# Fitting a minibinder to a hemerythrin-like protein

The surface covered by this binder combines a largely nonpolar helical face with a long loop rich in glutamates and hydrophobic side chains. It belongs to a hemerythrin-like domain-containing protein from Alphaproteobacteria.

Target sequence: MMPTTSLCILRDESGTRWQGRAAIAGEFREELKMVELSPSFELNYKPIDNDHRRLIDIVNEIVKALDDGRVEECALLVPDFVNFAKKHFLREEAFLKKVGYPQLQKHYHHHRELNAKMDTMVRLAKTARDSEVARESLGKELVFFLMDDVINADLDFKSYLADKGLIEPK

Starting 85-residue minibinder: MKLFERMLESEEDRRAFKEALRILLERVRDPDFREGLRDLIESRSIEDAKRRFKRFVDELVSKDLAFFFNLYQALIDLFQELRRQ

Co-folded model of the target and the binder:
């Protein structure tokens, strides 16, 4: 038998949206043009959840600009994204240190790896006007960032926070 | 994409992964994404599954960035629910 969350996602006639335990109920929305964060991946800790929502908003602005051919706007938005992401890392690290997250050094290393990838994004944005490869690479890197920051790394410490009673259990 | 590779450490992981993919295949209409999902389902080992996933990402992420990200979330969510059983 499917888990309760998966059943809600799979039920066709009683379905809700796929994301966030929303039903995948015959309406996996293939025409979506926006990145959307499933409620399953929210931490229920407002400062970090707000950062994640802002990062997603900026990615959506950049992707829309790329789709619309507004590559000069990307050259402005990508540095803003990178600056915000770096500040988000500092806030997240300070929070994880405050709550005693035991794998903090691994998390610092992960953020350093993401910082290097963000340097690549800035370079790609500068050449996006004249290079389809650069535009495609920029889009890929933005999506990979969300997967590696919002989905991947934050899931690692969400369990710790829940186990310590600092957020609601999953 | 280190989370996915960490999720595939045992044959039990691979079976849950395949079941999540079959559920998604029933819901996805785009022929290219459907072919990619079928390719992933057909993996023969943990290492084969990882190779196929890298190919799936490389070939499909740029086709539709938002849909790919939303599909990836769905895959992770389904896999985690199936592993809790």
């Amino acid at each position: 038998m499917m888990p309760t969350t998966s059943l809600c996602i799979l039920r066709d006639e009683s379905g809700t949206r796929w994301q966030g335990r929303a039903a995948i109920a015959g309406e996996f929305r293939e025409e979506l043009k926006m990145v959307e964060l499933s409620p399953s991946f929210e931490l229920n800790y407002k400062p970090i959840d707000n950062d994640h929502r802002r990062l997603i908003d900026i990615v959506n602005e950049i992707v829309k600009a790329l789709d619309d051919g507004r590559v000069e706007e990307c050259a402005l938005l990508v540095p803003d994204f990178v600056n915000f992401a770096k500040k988000h890392f500092l806030r997240e690290e300070a929070f994880l240190k405050k709550v005693g997250y035991p794998q903090l050094q691994k998390h610092y290393h992960h953020h350093r790896e993401l910082n290097a990838k963000m340097d690549t994004m800035v370079r790609l944005a500068k050449t996006a006007r004249d290079s389809e490869v650069a535009r495609e690479s920029l889009g890929k890197e933005l999506v990979f960032f969300l997967m590696d920051d919002v989905i991947n790394a934050d899931l690692d410490f969400k369990s710790y926070l829940a186990d310590k009673g600092l957020i609601e259990p999953k | 994409m280190k989370l996915f590779e960490r999720m595939l450490e045992s044959e039990e992981d691979r079976r849950a992964f395949k079941e999540a993919l079959r559920i998604l295949l029933e819901r996805v209409r785009d022929p290219d994404f459907r072919e990619g999902l079928r390719d992933l389902i057909e993996s023969r080992s943990i290492e084969d599954a990882k190779r196929r996933f890298k190919r799936f990402v490389d070939e499909l992420v740029s086709k539709d960035l938002a849909f790919f990200f939303n599909l990836y979330q769905a895959l992770i969510d389904l896999f985690q629910e199936l592993r809790r059983q």

All structures and binding outcomes described here came from computation rather than experiment.

At the start, the binder's fifth helix supplied most of the interface. Its Phe69 lay among target Val35, Val143, Leu146, Met147 and Ile151, while its Gln73 hydrogen-bonded to the backbone of the target loop. Each design was made from, and compared with, the current lead, the best design up to that point.

## Asp64Asn and Gln80Arg

Together, Asp64Asn and Gln80Arg ranked better than the start and gave the new lead. In a binder loop, Asp64 had only grazed target Glu30, whereas Asn64 hydrogen-bonded to its backbone. On helix 5, Arg80 replaced a marginal contact with a salt bridge to target Asp154. Removing a negative charge and adding a positive one plausibly suited these acidic patches, although neither mutation was tested alone.

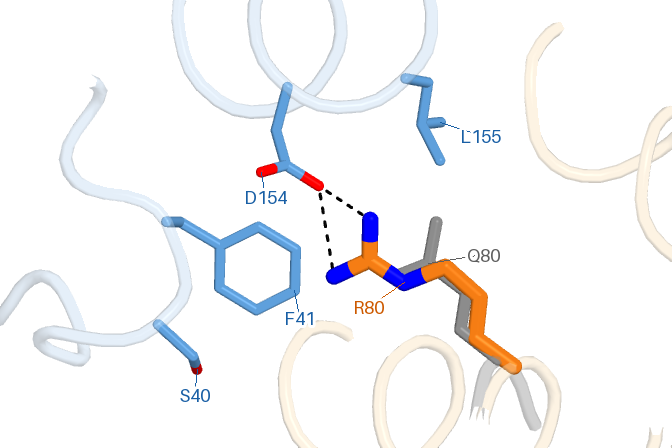
Gln80Arg near target Asp154 and Leu155, with the old side chain gray, the new one orange and target residues blue. The close-ups each come from a single predicted structure, whose polar contacts are dashed; only those that persist from model to model count as bonds in the text.

## Leu78Val

Leu78Val ranked about the same and was not kept. Shortening this helix 5 side chain gave up contact with target Ile24 and left only a glancing touch on target Leu7.

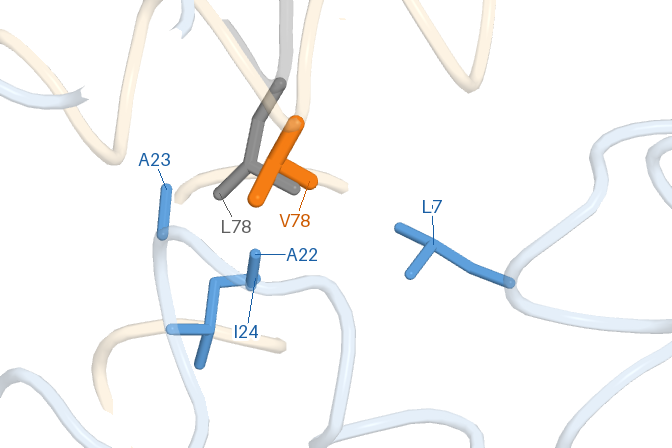
Leu78Val beside target Leu7 and Ile24.

## Ile76Tyr

Ile76Tyr was predicted to bind more weakly and was discarded. On helix 5, Ile76 had rested against target Phe41 and Leu155. Tyrosine kept both and reached target Ile151, but binder Arg6 lost a hydrogen bond to the target backbone. The ring may have been too bulky to fit without disturbing its surroundings.

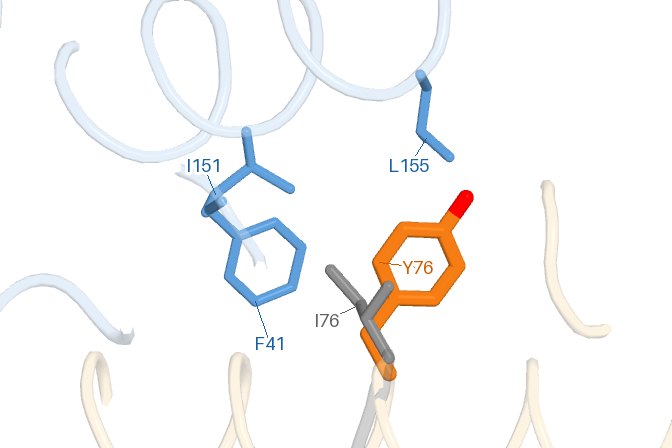
Ile76Tyr with target Phe41, Ile151 and Leu155.

## Leu71Phe

With Leu71Phe, the ranking hardly moved and the lead stood. Either side chain met target Phe28 from helix 5, so an aromatic ring offered no evident advantage.

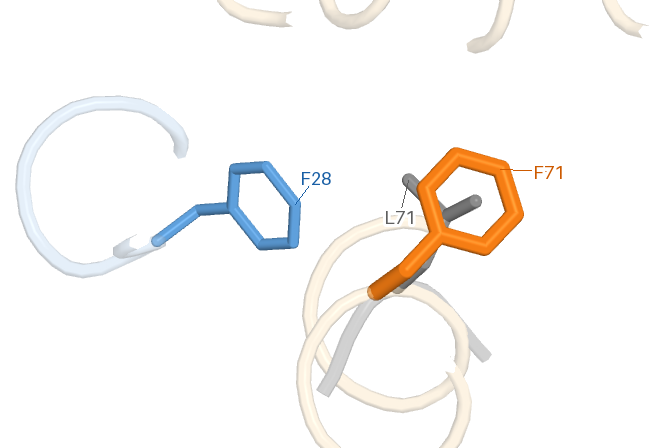
Leu71Phe next to target Phe28.

## Leu78Ser

Leu78Ser ranked level with the current lead and was set aside. Serine made no lasting contact, suggesting that leucine's packing against target Ile24 contributed little.

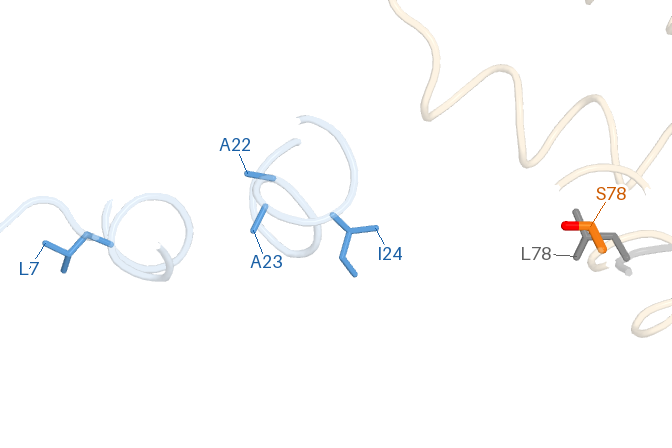
Leu78Ser near target Leu7 and Ile24.

## Ile76Phe and Arg80Gln

The pairing of Ile76Phe and Arg80Gln ranked worse and was dropped. Like tyrosine, Phe76 added contact with target Ile151, while the return to Gln80 removed the salt bridge to target Asp154. The bulky ring, the lost charge or both could have been responsible.

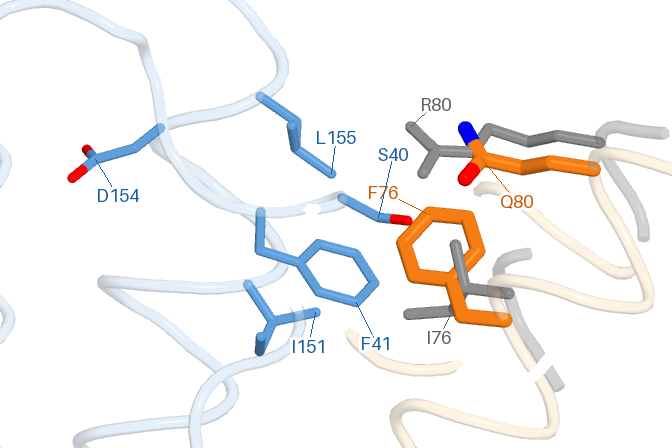
Ile76Phe and Arg80Gln with target Phe41, Ile151, Asp154 and Leu155.

## Asp77Glu

Asp77Glu left predicted binding about the same and was not adopted. From helix 5, Asp77 had hydrogen-bonded to target Ser40 and leaned against target Phe41. The longer glutamate preserved both interactions and added a hydrogen bond to target Ser38, without apparent benefit.

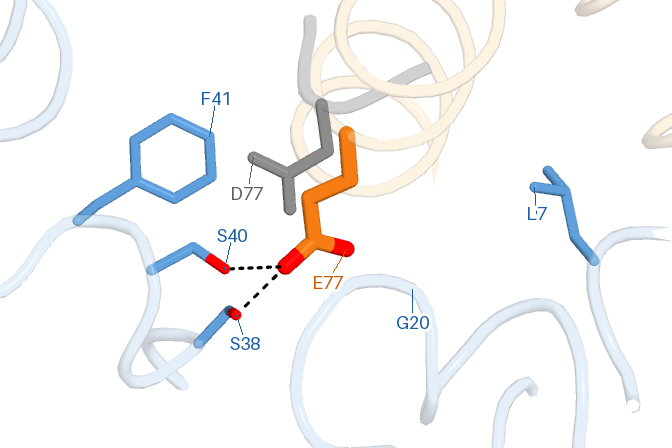
Asp77Glu beside target Ser38, Ser40 and Phe41.

## Leu3Ile and Leu78Asn

Combining Leu3Ile with Leu78Asn made little difference to the ranking, so the lead remained. On helix 1, Ile3 retained leucine's contacts with target Asn152 and Leu155 but not Asp148. Asn78, like serine before it, found no steady partner.

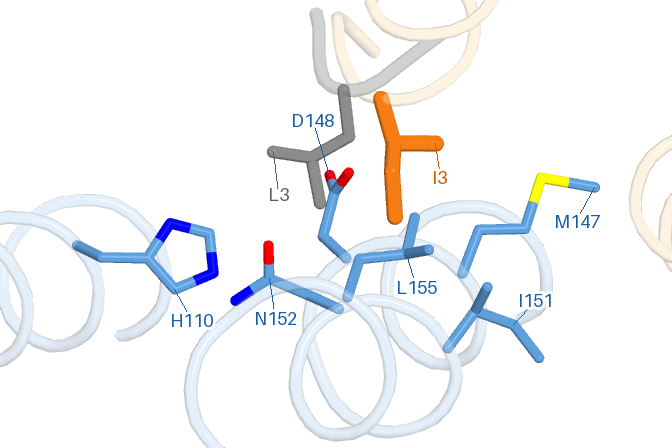
Leu3Ile near target Asp148, Asn152 and Leu155.

## Val61Gln and Asp77Gly

The design carrying Val61Gln and Asp77Gly ranked far worse and was rejected. On helix 4, Gln61 still met target Lys140 and Phe144, but put a polar amide where valine had been nonpolar. Gly77 lost the hydrogen bond to target Ser40 and most contact with target Phe41. Glycine also tends to destabilize helices, so either mutation could have contributed.

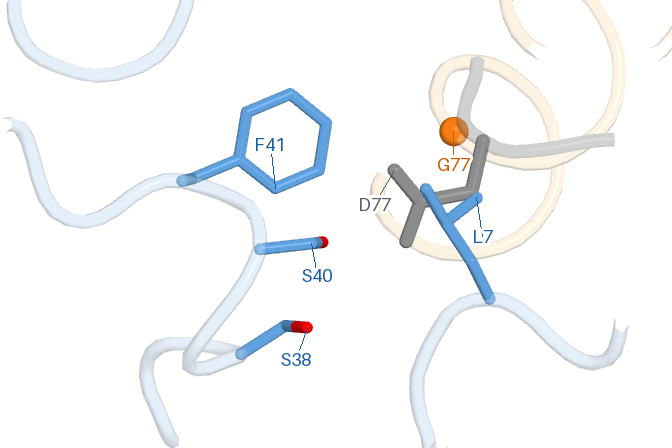
Asp77Gly beside target Ser40 and Phe41.

## Gln73Lys

Gln73Lys was predicted to bind far more weakly and went no further. Glutamine had hydrogen-bonded to the backbone of target Glu36 and Ser38 while nestling against target Leu37, Phe41 and Ile151. Of these, lysine kept only the Glu36 bond; it now touched target Met147, and the binder shifted position. An amide can both donate and accept hydrogen bonds, which probably suited this enclosed site better than a charged group that only donates.

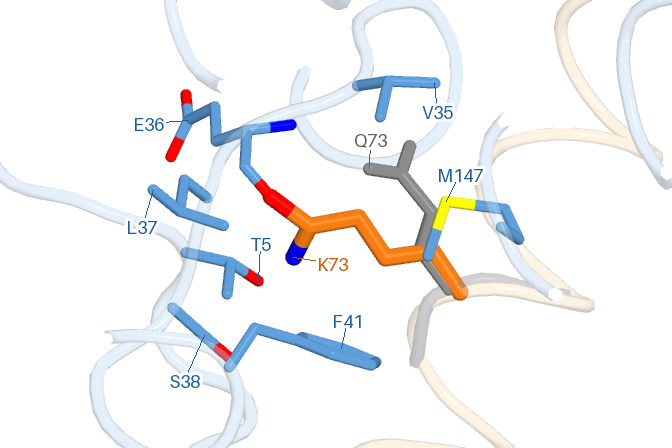
Gln73Lys near target Glu36, Ser38 and Met147, with the old binder superimposed on the new pose.

## Lys2Phe

Lys2Phe ranked much like the current lead and was not retained. At the binder's N-terminus, lysine had merely brushed target Asp148, and phenylalanine likewise only skimmed target His110, Glu113 and Asp148.

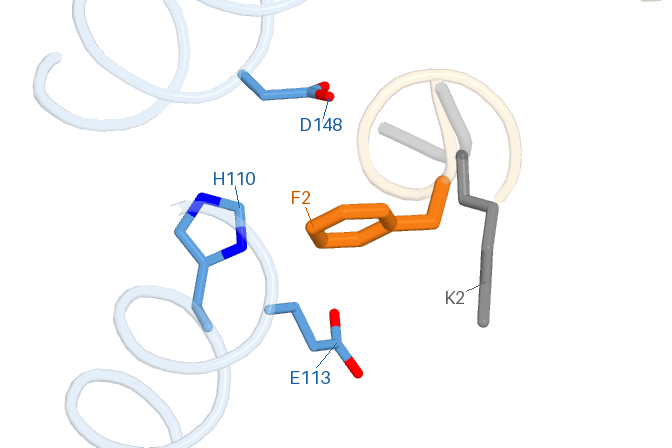
Lys2Phe with target His110, Glu113 and Asp148.

## Arg29Lys and Ala74Ile

Predicted binding held steady with Arg29Lys and Ala74Ile, and neither was kept. In a binder loop, Lys29 preserved a backbone hydrogen bond to target Glu30 but lost the salt bridge to target Glu27. On helix 5, Ile74 reached target Ile24 as well as Phe28. The effects may have cancelled, or both may have been small.

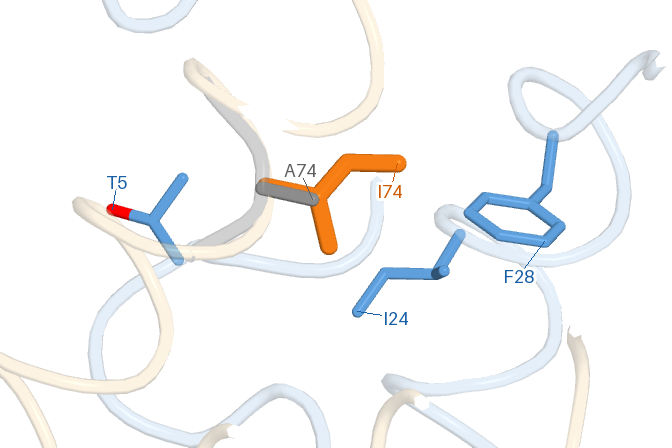
Ala74Ile beside target Ile24 and Phe28.

## Met1Phe and Leu3Tyr

Met1Phe with Leu3Tyr ranked about the same, leaving the lead in place. Phe1 covered target Phe144 and Met147, as methionine had. Tyr3 exchanged contacts with target Asp148 and Asn152 for target Ile151 and a hydrogen bond to target Asp154, with no net gain for the design.

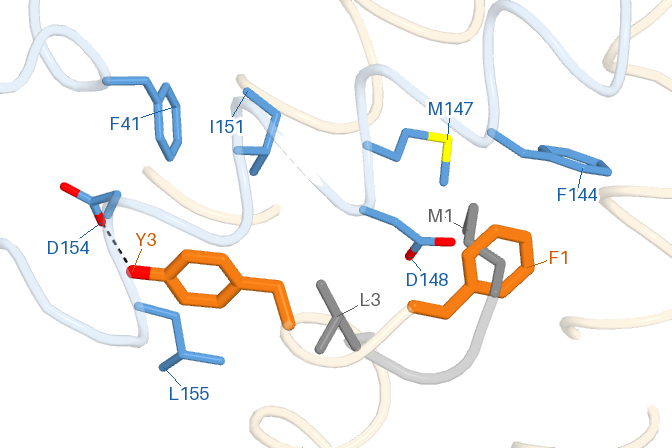
Met1Phe and Leu3Tyr with target Phe144, Met147, Ile151 and Asp154.

## Met1Glu and Phe69Ser

Met1Glu and Phe69Ser together ranked far worse and were discarded. Of the hydrophobic pocket around Phe69, serine touched only target Val35. Glu1 left target Phe144 and Met147, making a backbone hydrogen bond to target Asp148 instead, and the binder moved on the surface. Emptying the pocket was a likely cause, though the pairing prevented a firm assignment.

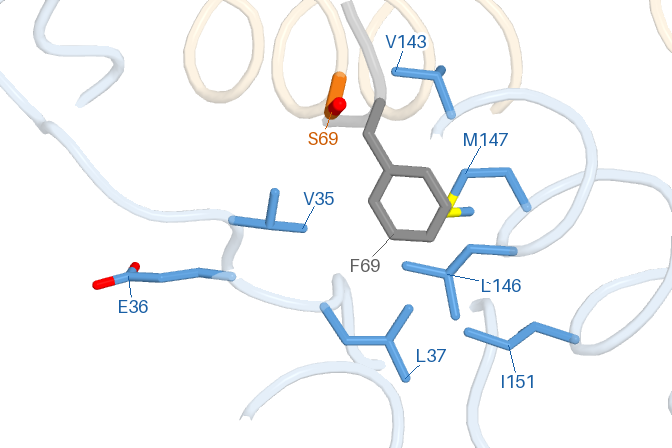
Phe69Ser among target Val35, Val143, Leu146, Met147 and Ile151.

## Phe69Trp

Phe69Trp was predicted to bind more weakly, so phenylalanine stayed. Tryptophan gained a hydrogen bond to the backbone of target Glu36 but lost target Val143, and binder Gln73 parted from target Ile151. The larger ring apparently matched the pocket less well.

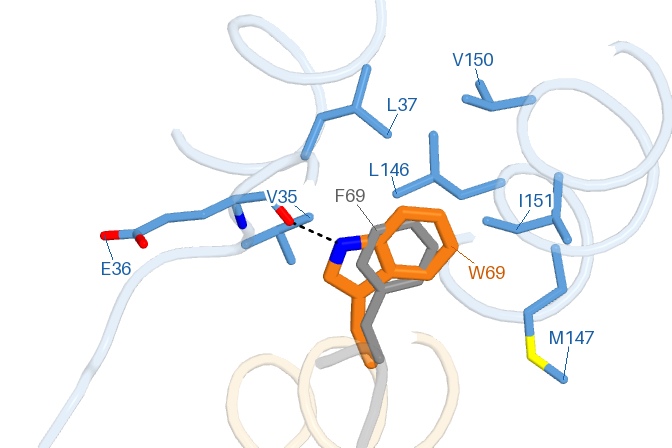
Phe69Trp with target Val35, Glu36, Met147 and Ile151.

## Asn70Phe

Asn70Phe was predicted to bind more tightly and became the current lead. On helix 5, asparagine had made only faint contact with target Phe28, Leu32 and Glu36. Phenylalanine settled against target Trp18 and Phe28, and neighboring binder Phe69 gained target Leu37. Burying a ring among aromatic partners probably outweighed the contacts lost by binder Ala74 and Leu78.

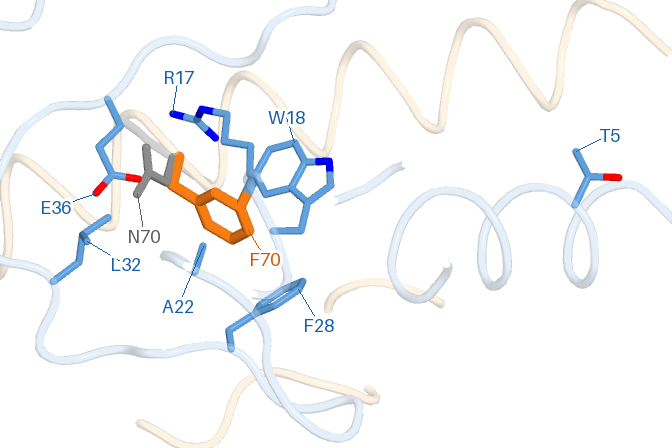
Asn70Phe beside target Trp18 and Phe28.

## Asn64Tyr and Phe69Leu

Adding Asn64Tyr and Phe69Leu gave a design that ranked worse and was not kept. Tyr64 forfeited the hydrogen bond to the backbone of target Glu30. Leu69 stayed in the pocket but no longer reached target Glu36, Leu37 or Ile151. Either loss could explain the decline.

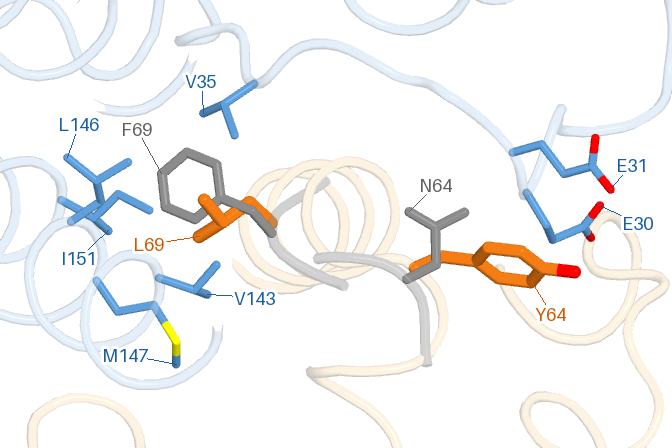
Asn64Tyr and Phe69Leu with target Glu30, Val35, Met147 and Ile151.

## What this target wants from a binder

The best design carried Asp64Asn, Asn70Phe and Gln80Arg. It ranked far better than the start, and its interface was predicted with confidence.

Final sequence: MKLFERMLESEEDRRAFKEALRILLERVRDPDFREGLRDLIESRSIEDAKRRFKRFVDELVSKNLAFFFFLYQALIDLFRELRRQ

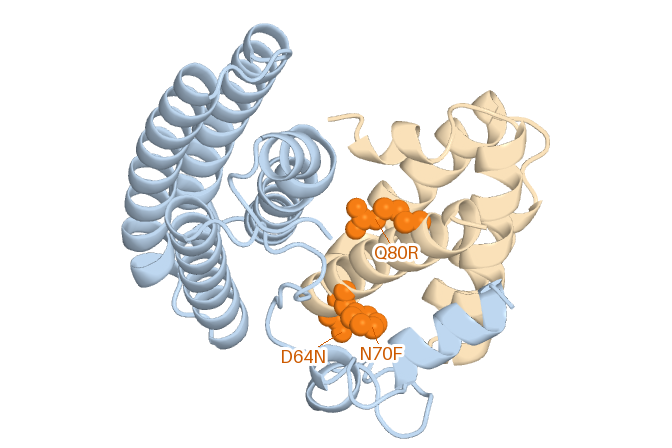
The final complex, with the target pale blue, the binder pale orange and the Asp64Asn, Asn70Phe and Gln80Arg side chains as orange spheres.

The predictions favor an interface centered on binder helix 5: phenylalanine at 69 to fill the hydrophobic pocket, phenylalanine at 70 against target Trp18 and Phe28, and glutamine at 73 to pair with the target loop's backbone. Around this core they favor isoleucine over an aromatic ring at 76. On evidence from paired mutations only, they also favor asparagine at 64, arginine at 80 facing target Asp154, nonpolar valine at 61 and a hydrogen-bond acceptor at 77, where aspartate and glutamate served equally.

Binder positions 2, 3, 29, 71, 74 and 78 tolerated the substitutions tried but gained nothing. The predictions argue against resizing Phe69, putting lysine at 73, or accepting a poorer fit in the core for the sake of an extra hydrogen bond.